Tuning a minibinder against a DUF3127 domain-containing protein

The target is a DUF3127 domain-containing protein, with this sequence: MKGTIVAQITQIAETQKIGENNFRVREFLLKTVEEYPNFYKAQVTGEKTDILEDFKPGDVVKMKCNLKGREYQNKELQYDVFMSLNVWTIEHNH

The starting minibinder is: MSVEEKFDLFLNYLRQGRGDEARRAKASIERDMFRAVRRGEASDYESFIYEILMILEDELEKQ

This is the structural model for those sequences.
Amino acid sequence: MKGTIVAQITQIAETQKIGENNFRVREFLLKTVEEYPNFYKAQVTGEKTDILEDFKPGDVVKMKCNLKGREYQNKELQYDVFMSLNVWTIEHNH
Amino acid sequence: MSVEEKFDLFLNYLRQGRGDEARRAKASIERDMFRAVRRGEASDYESFIYEILMILEDELEKQ
């Protein structure tokens, strides 16, 4: 699912590196600006992790996102889903 | 091979434009993860790697 989210950044994690390739991932937390806010965890990967250097907690941002999901069966043979919210563009929402 | 080591192979193949080999590495990670979650044995780190692998599927489609 692709969409646009406007939200306030509440936390930006340190960049994580995966494996010998040092593949970069940076997670951040979001709170929507509405009467009953929603909360999201999102990430940027690769070179886009450097873009988050221009942002800080408290900033209101506009983001183009891709919500990915993958179904699996758990140990109780119930279906569940891995979900990931990937942000491919982020800008200050002035 | 661990999930992390297979993820490194996936990235190497992807960057080399070796799409079929990258797809096989991805499938191998998926088999490990599906087995691990069915057994209740998936670590948080392995699950995190798989979530990132799902994001990188779009890059694989460009191969």

All structures and binding outcomes here are computed predictions rather than measurements.

The first step mutates Ser47 to Thr in the binder's third helix, where the serine only grazes target Phe82. Does this compromise binding?

Result: It doesn't; it strengthens predicted binding. Thr47 rests against target Phe82, probably because its extra methyl group offers the ring some nonpolar surface. This design becomes the parent, the best so far and the base for further mutations.

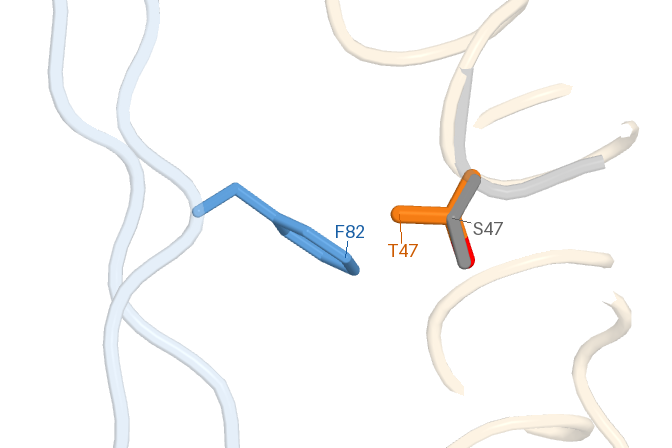
Ser47 to Thr beside target Phe82, with the old side chain gray, the new one orange and the target blue. These views use one predicted model apiece and draw its polar contacts as dashes; the text counts only contacts that most of the models share.

Farther along helix 3, binder Leu60 has no lasting contact with the target. Does Leu60 to Ile hurt or help?

Result: Neither; predicted binding is about the same, and the parent keeps leucine. Isoleucine makes no stable contact either, which may be why the swap matters so little.

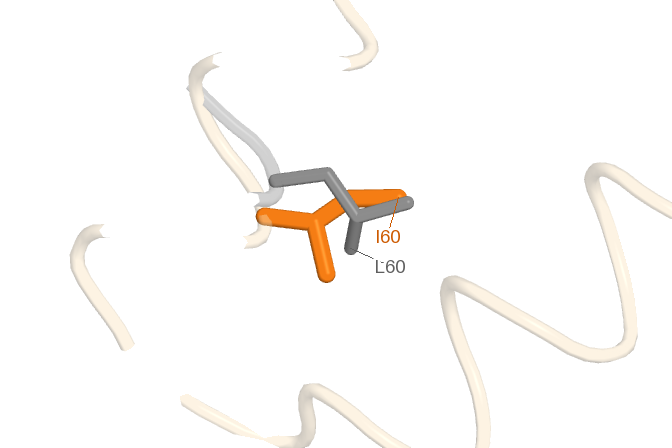
Leu60 to Ile, with no target residue near enough to draw.

Binder Met54, in helix 3, lies against target Lys68, Gly69, Arg70 and Phe82. Is binding lost with Met54 to Tyr?

Result: Yes, predicted binding declines sharply, and methionine stays. Of those partners, tyrosine keeps only Arg70. Despite some new contacts elsewhere, binder Phe34 loses target Arg70 and Tyr72, and binder Val37 also loses Tyr72. A rigid ring probably cannot follow this surface as flexible methionine does.

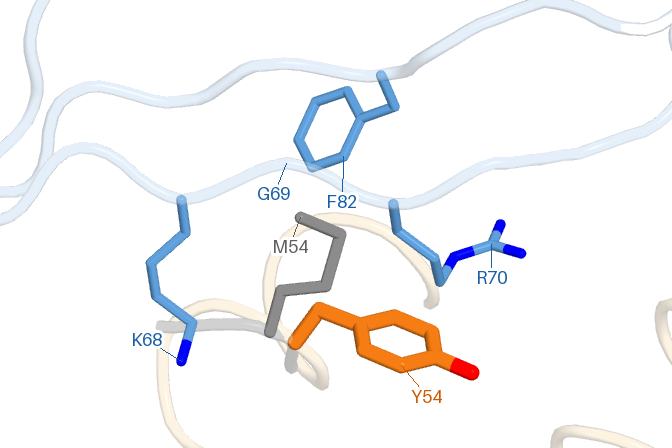
Met54 to Tyr among target Lys68, Gly69, Arg70 and Phe82.

The next step combines Phe34 to Trp, Phe48 to Ala and Met54 to Trp. Binder Phe34, in helix 2, touches target Arg70 and Tyr72. In helix 3, Phe48 covers target Gln16, Ile18 and Val25, while Met54 has the partners just described. How do these mutations alter the interaction?

Result: The predicted interaction is greatly diminished, and the parent stands. No reliable bound arrangement emerges. Alanine removes a broad hydrophobic surface and the tryptophans may crowd their sites, but the effects cannot be separated.

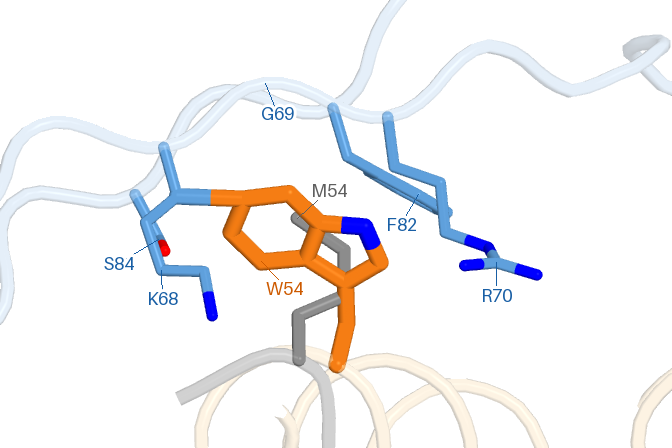
Met54 to Trp with target Lys68, Gly69, Arg70, Phe82 and Ser84.

Gly40 to Val, Glu51 to Trp and Asp58 to Glu also come together. Gly40, in a binder loop, brushes target Lys75. In helix 3, Glu51 skims target Met83 and Ser84, and Asp58 makes a hydrogen bond to target Asn66 and a salt bridge to Lys68. Does this set compromise binding?

Result: Yes, predicted binding is badly compromised, and the set is dropped. The binder cannot be placed with confidence. Lost loop flexibility, a bulky ring or an overlong acidic side chain could each contribute.

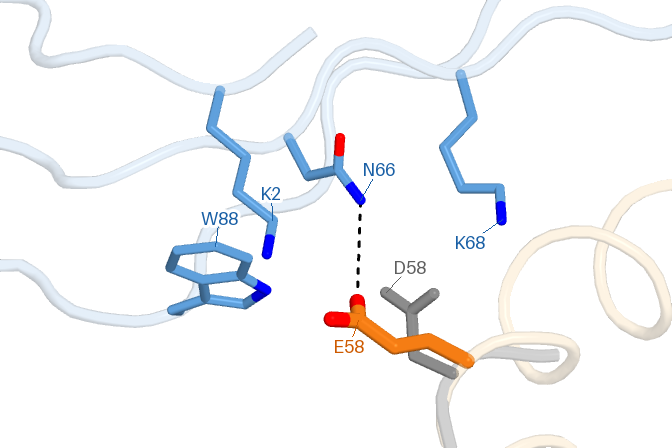
Asp58 to Glu near target Lys2, Asn66, Lys68 and Trp88.

In helix 1, binder Phe7 nestles against target Ile18 and Phe23. Does Phe7 to Tyr hurt or help?

Result: It hurts predicted binding severely, so phenylalanine stays. One added hydroxyl leaves the binder without a convincing position on the target. This greasy patch likely offers neither room nor a hydrogen-bond partner for a polar tip.

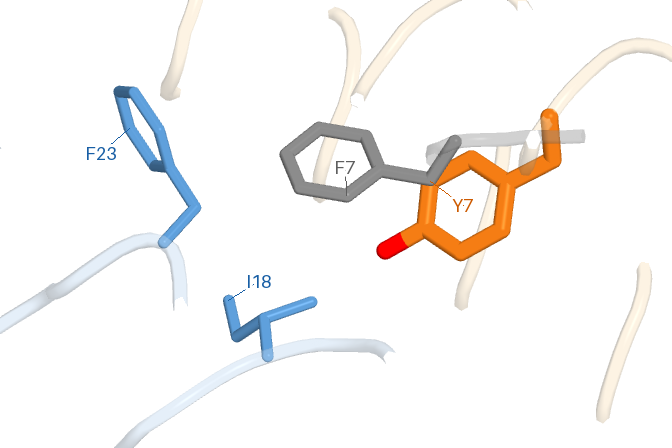
Phe7 to Tyr next to target Ile18 and Phe23.

Binder Ile55, in helix 3, touches target Gln43, Ser84 and Asn86, all polar strand residues. Is binding lost with Ile55 to Val?

Result: No, predicted binding improves, and Val55 joins the parent. Valine keeps only target Asn86, but other binder residues gain: Phe34 reaches target Phe82, Ile52 reaches target Gln43, and Met54 reaches target Met83. Trimming one carbon may let the helices settle closer to the strands.

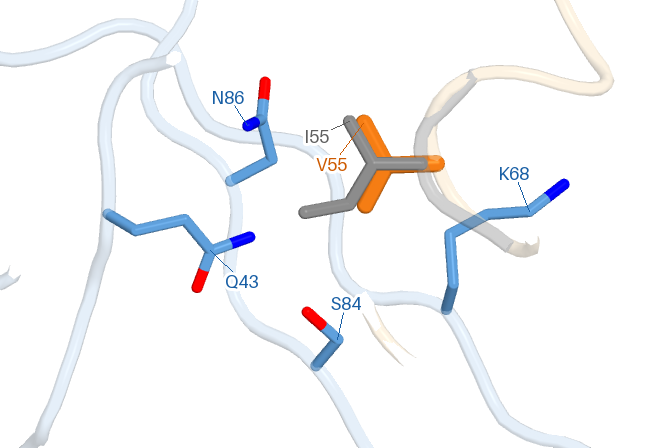
Ile55 to Val with target Gln43, Lys68, Ser84 and Asn86.

Binder Glu4, early in helix 1, leans on Gly19 in a target loop. How does Glu4 to Arg alter the interaction?

Result: The modelled interaction is much weaker, and glutamate is retained. Arginine finds no stable partner, and among other shifts, binder Asp8 loses its packing against target Gly19 and a hydrogen bond to the backbone of target Asn21. The longer, oppositely charged side chain seems to unsettle the hold on this loop.

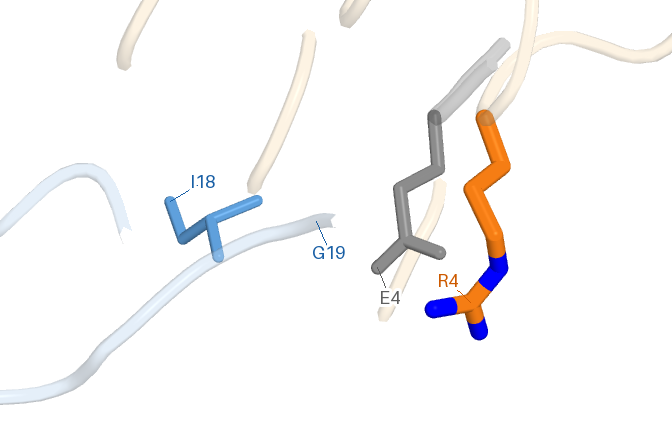
Glu4 to Arg beside target Ile18 and Gly19.

Binder Ile49, in helix 3, sits against target Ile18. Does Ile49 to Val compromise binding?

Result: Yes, predicted binding suffers greatly, and isoleucine stays. Valine still touches target Ile18, but binder Met33 and Phe34 lose target Phe82, and binder Met54 loses target Lys68. The binder may shift to make up for the shorter side chain, though the local contact does not explain so large a drop.

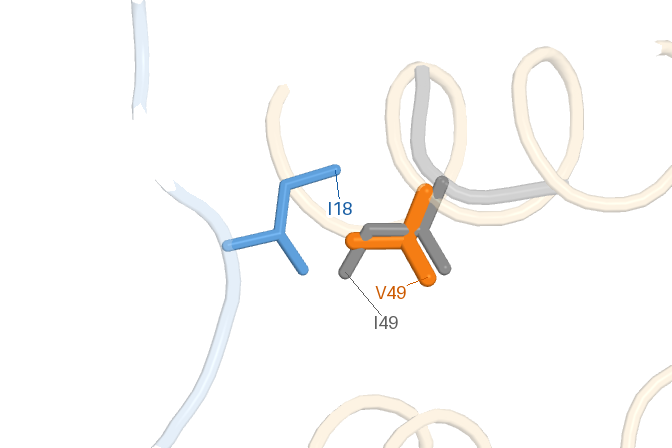
Ile49 to Val next to target Ile18.

Binder Glu51 makes only glancing contact with target Met83 and Ser84. Does Glu51 to Arg hurt or help?

Result: Neither; the prediction is about level, and the parent is unchanged. Arg51 makes a backbone hydrogen bond to target Ser84, while binder Met33 and Phe34 lose target Phe82 and binder Met54 loses target Met83. Gain and loss may roughly cancel.

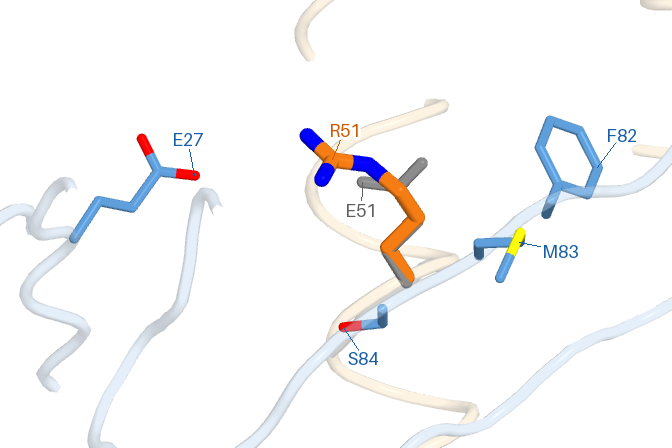
Glu51 to Arg with target Glu27, Phe82, Met83 and Ser84.

This step joins Glu30 to Asp, Phe34 to Met and Glu61 to Asp. In binder helix 2, Glu30 forms a salt bridge with target Arg70, and Phe34 touches target Arg70, Tyr72 and Phe82. Glu61, in helix 3, has no steady partner on the target. Is binding lost?

Result: No, predicted binding gains, and all three mutations enter the parent. Asp30 keeps the salt bridge, Met34 holds target Tyr72 and Phe82 but releases Arg70, and Asp61 remains unengaged. Pliable methionine may suit those aromatic rings, but no mutation can be credited alone.

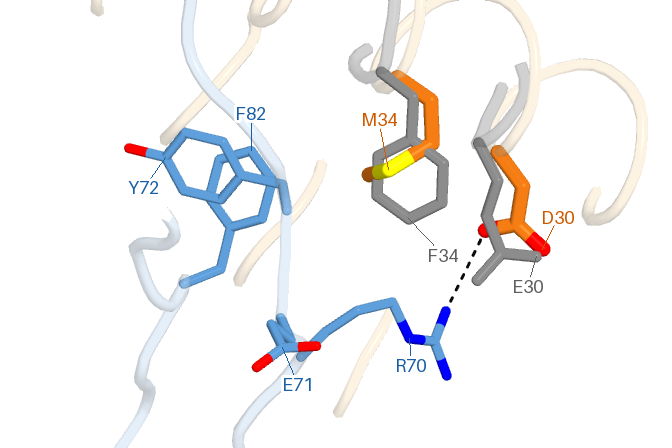
Phe34 to Met and Glu30 to Asp with target Arg70, Glu71, Tyr72 and Phe82.

Binder Met34 now lies against target Tyr72 and Phe82. How does Met34 to Tyr alter the interaction?

Result: The predicted interaction is diminished, so methionine remains. Tyrosine makes no lasting contact, and binder Glu51 loses a backbone hydrogen bond to target Ser84 that the parent now has. Since phenylalanine does pack here in earlier parents, the hydroxyl may be more of a problem than the ring.

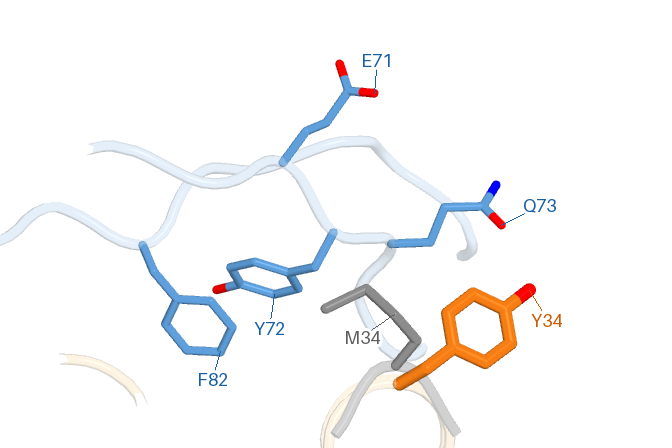
Met34 to Tyr near target Glu71, Tyr72, Gln73 and Phe82.

Next come Gly40 to Trp, Phe48 to Gln and Ile49 to Trp. Binder Gly40 lightly touches target Lys75, Phe48 covers target Gln16, Ile18 and Val25, and Ile49 also meets target Ile18. Does the combination compromise binding?

Result: Yes, predicted binding is severely compromised, and none is kept. No trustworthy complex emerges. Polar glutamine and bulky tryptophan may spoil the fit around target Ile18, though the loop mutation could also be responsible.

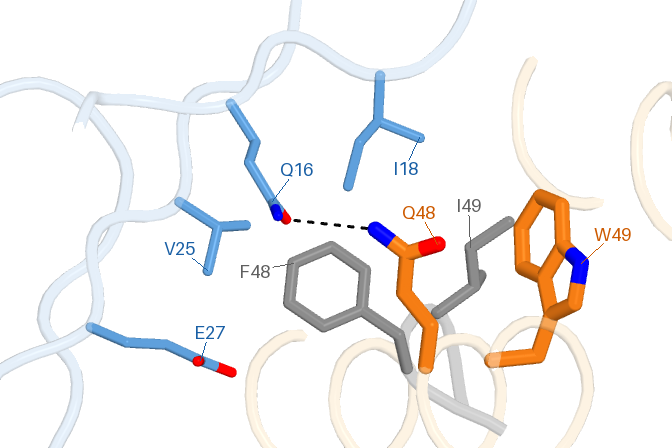
Phe48 to Gln and Ile49 to Trp with target Gln16, Ile18, Val25 and Glu27.

Back in helix 1, binder Glu4 still rests on target Gly19. Does Glu4 to Thr hurt or help?

Result: It hurts predicted binding, and glutamate stays. Threonine only just reaches target Gly19. With short, neutral threonine and long, positive arginine both falling behind, glutamate's reach and charge may each matter, although it shows no salt bridge to the target.

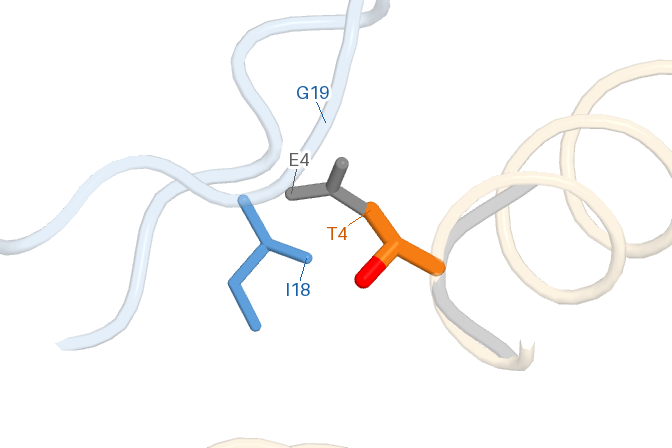
Glu4 to Thr beside target Ile18 and Gly19.

Binder Ile52, in helix 3, now contacts target Phe23, Val25, Gln43 and Thr45. Is binding lost with Ile52 to His?

Result: Yes, computed binding declines steeply, and the parent stands. Histidine keeps target Val25 and Gln43 and hydrogen-bonds to the latter, but loses Phe23 and Thr45. The new bond apparently cannot replace isoleucine's nonpolar fit.

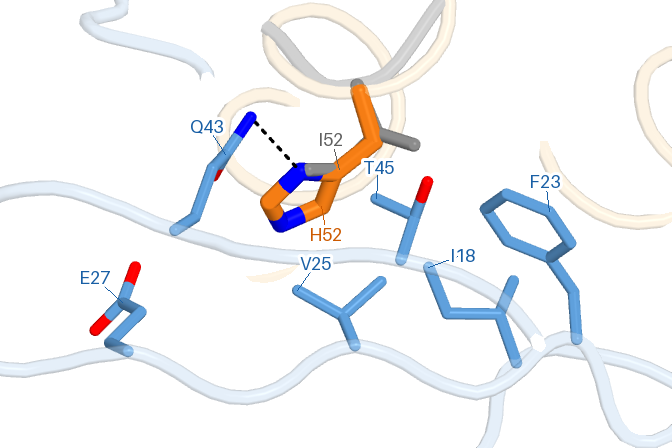
Ile52 to His among target Phe23, Val25, Gln43 and Thr45.

In the parent, binder Glu51 makes a backbone hydrogen bond to target Ser84. How does Glu51 to Tyr alter the interaction?

Result: The predicted interaction is greatly diminished, and glutamate is kept. The binder's placement becomes uncertain. Because arginine is tolerated here, the likelier cause is the stiff aromatic ring rather than the loss of negative charge.

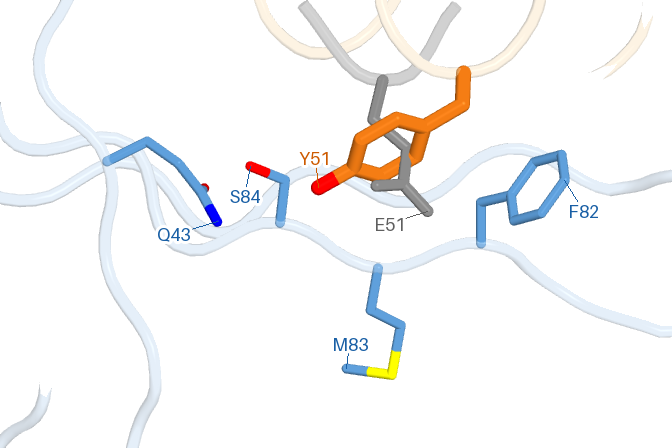
Glu51 to Tyr with target Gln43, Phe82, Met83 and Ser84.

Binder Ile52 still sits against target Phe23, Val25, Gln43 and Thr45. Does Ile52 to Lys compromise binding?

Result: Yes, predicted binding is far weaker, and isoleucine stays. Lysine gains contact with target Ile18, a salt bridge to Glu27 and a hydrogen bond to Gln43, yet like histidine it loses target Phe23 and Thr45. The polar bonds probably fail to repay the lost packing and the cost of partly burying a charge.

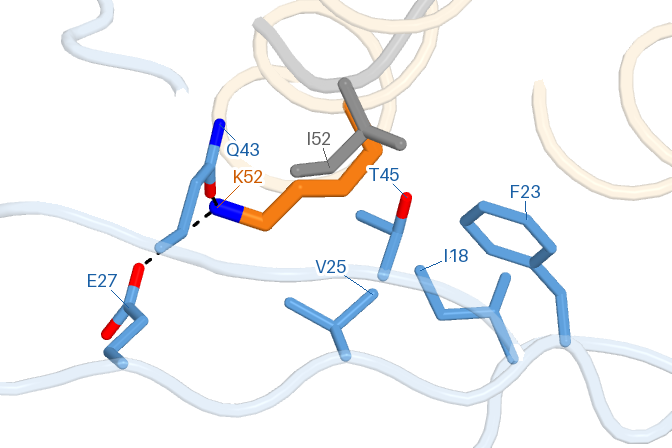
Ile52 to Lys among target Ile18, Phe23, Val25, Glu27, Gln43 and Thr45.

The best design overall carries Glu30 to Asp, Phe34 to Met, Ser47 to Thr, Ile55 to Val and Glu61 to Asp. It is predicted to bind far better than the start, with a confidently modelled interface.

Its sequence is: MSVEEKFDLFLNYLRQGRGDEARRAKASIDRDMMRAVRRGEASDYETFIYEILMVLEDELDKQ

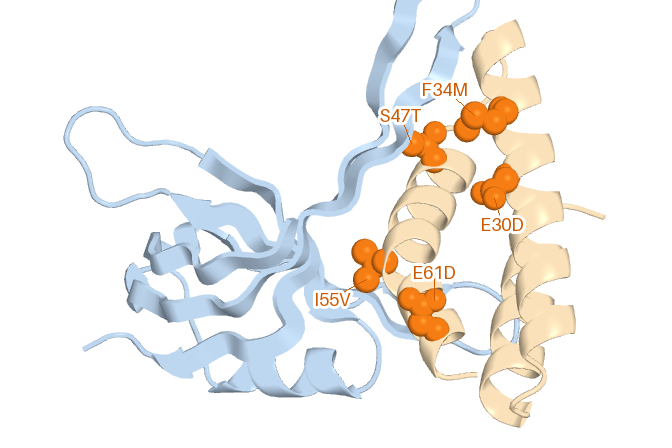
The whole final complex, with the target pale blue, the binder pale orange and side chains that differ from the start as orange spheres.

The predictions favor a binder that fits two hydrophobic patches closely. Around target Ile18, Phe23 and Val25, they favor phenylalanine at binder position 7 and isoleucine at 49 and 52. Binder Phe48 covers this patch too, though it is never mutated alone. Around target Phe82 and Tyr72, they favor threonine at 47 and flexible methionine at 54 and probably 34. Nearby, valine suits position 55 better than isoleucine.

Polar contacts frame these patches in the modelled complex. Binder Glu4, Asp8, Asn12 and Arg15 hold the target loop from Gly19 to Asn21, binder Asp30 pairs with target Arg70, and binder Glu57 and Asp58 pair with target Lys68. Of these, only Glu4 is tested by itself, and it beats both replacements.

The predictions argue against tyrosine at binder positions 7, 34, 51 and 54, against shortening Ile49, and against trading the nonpolar packing of Ile52 for a hydrogen bond or salt bridge.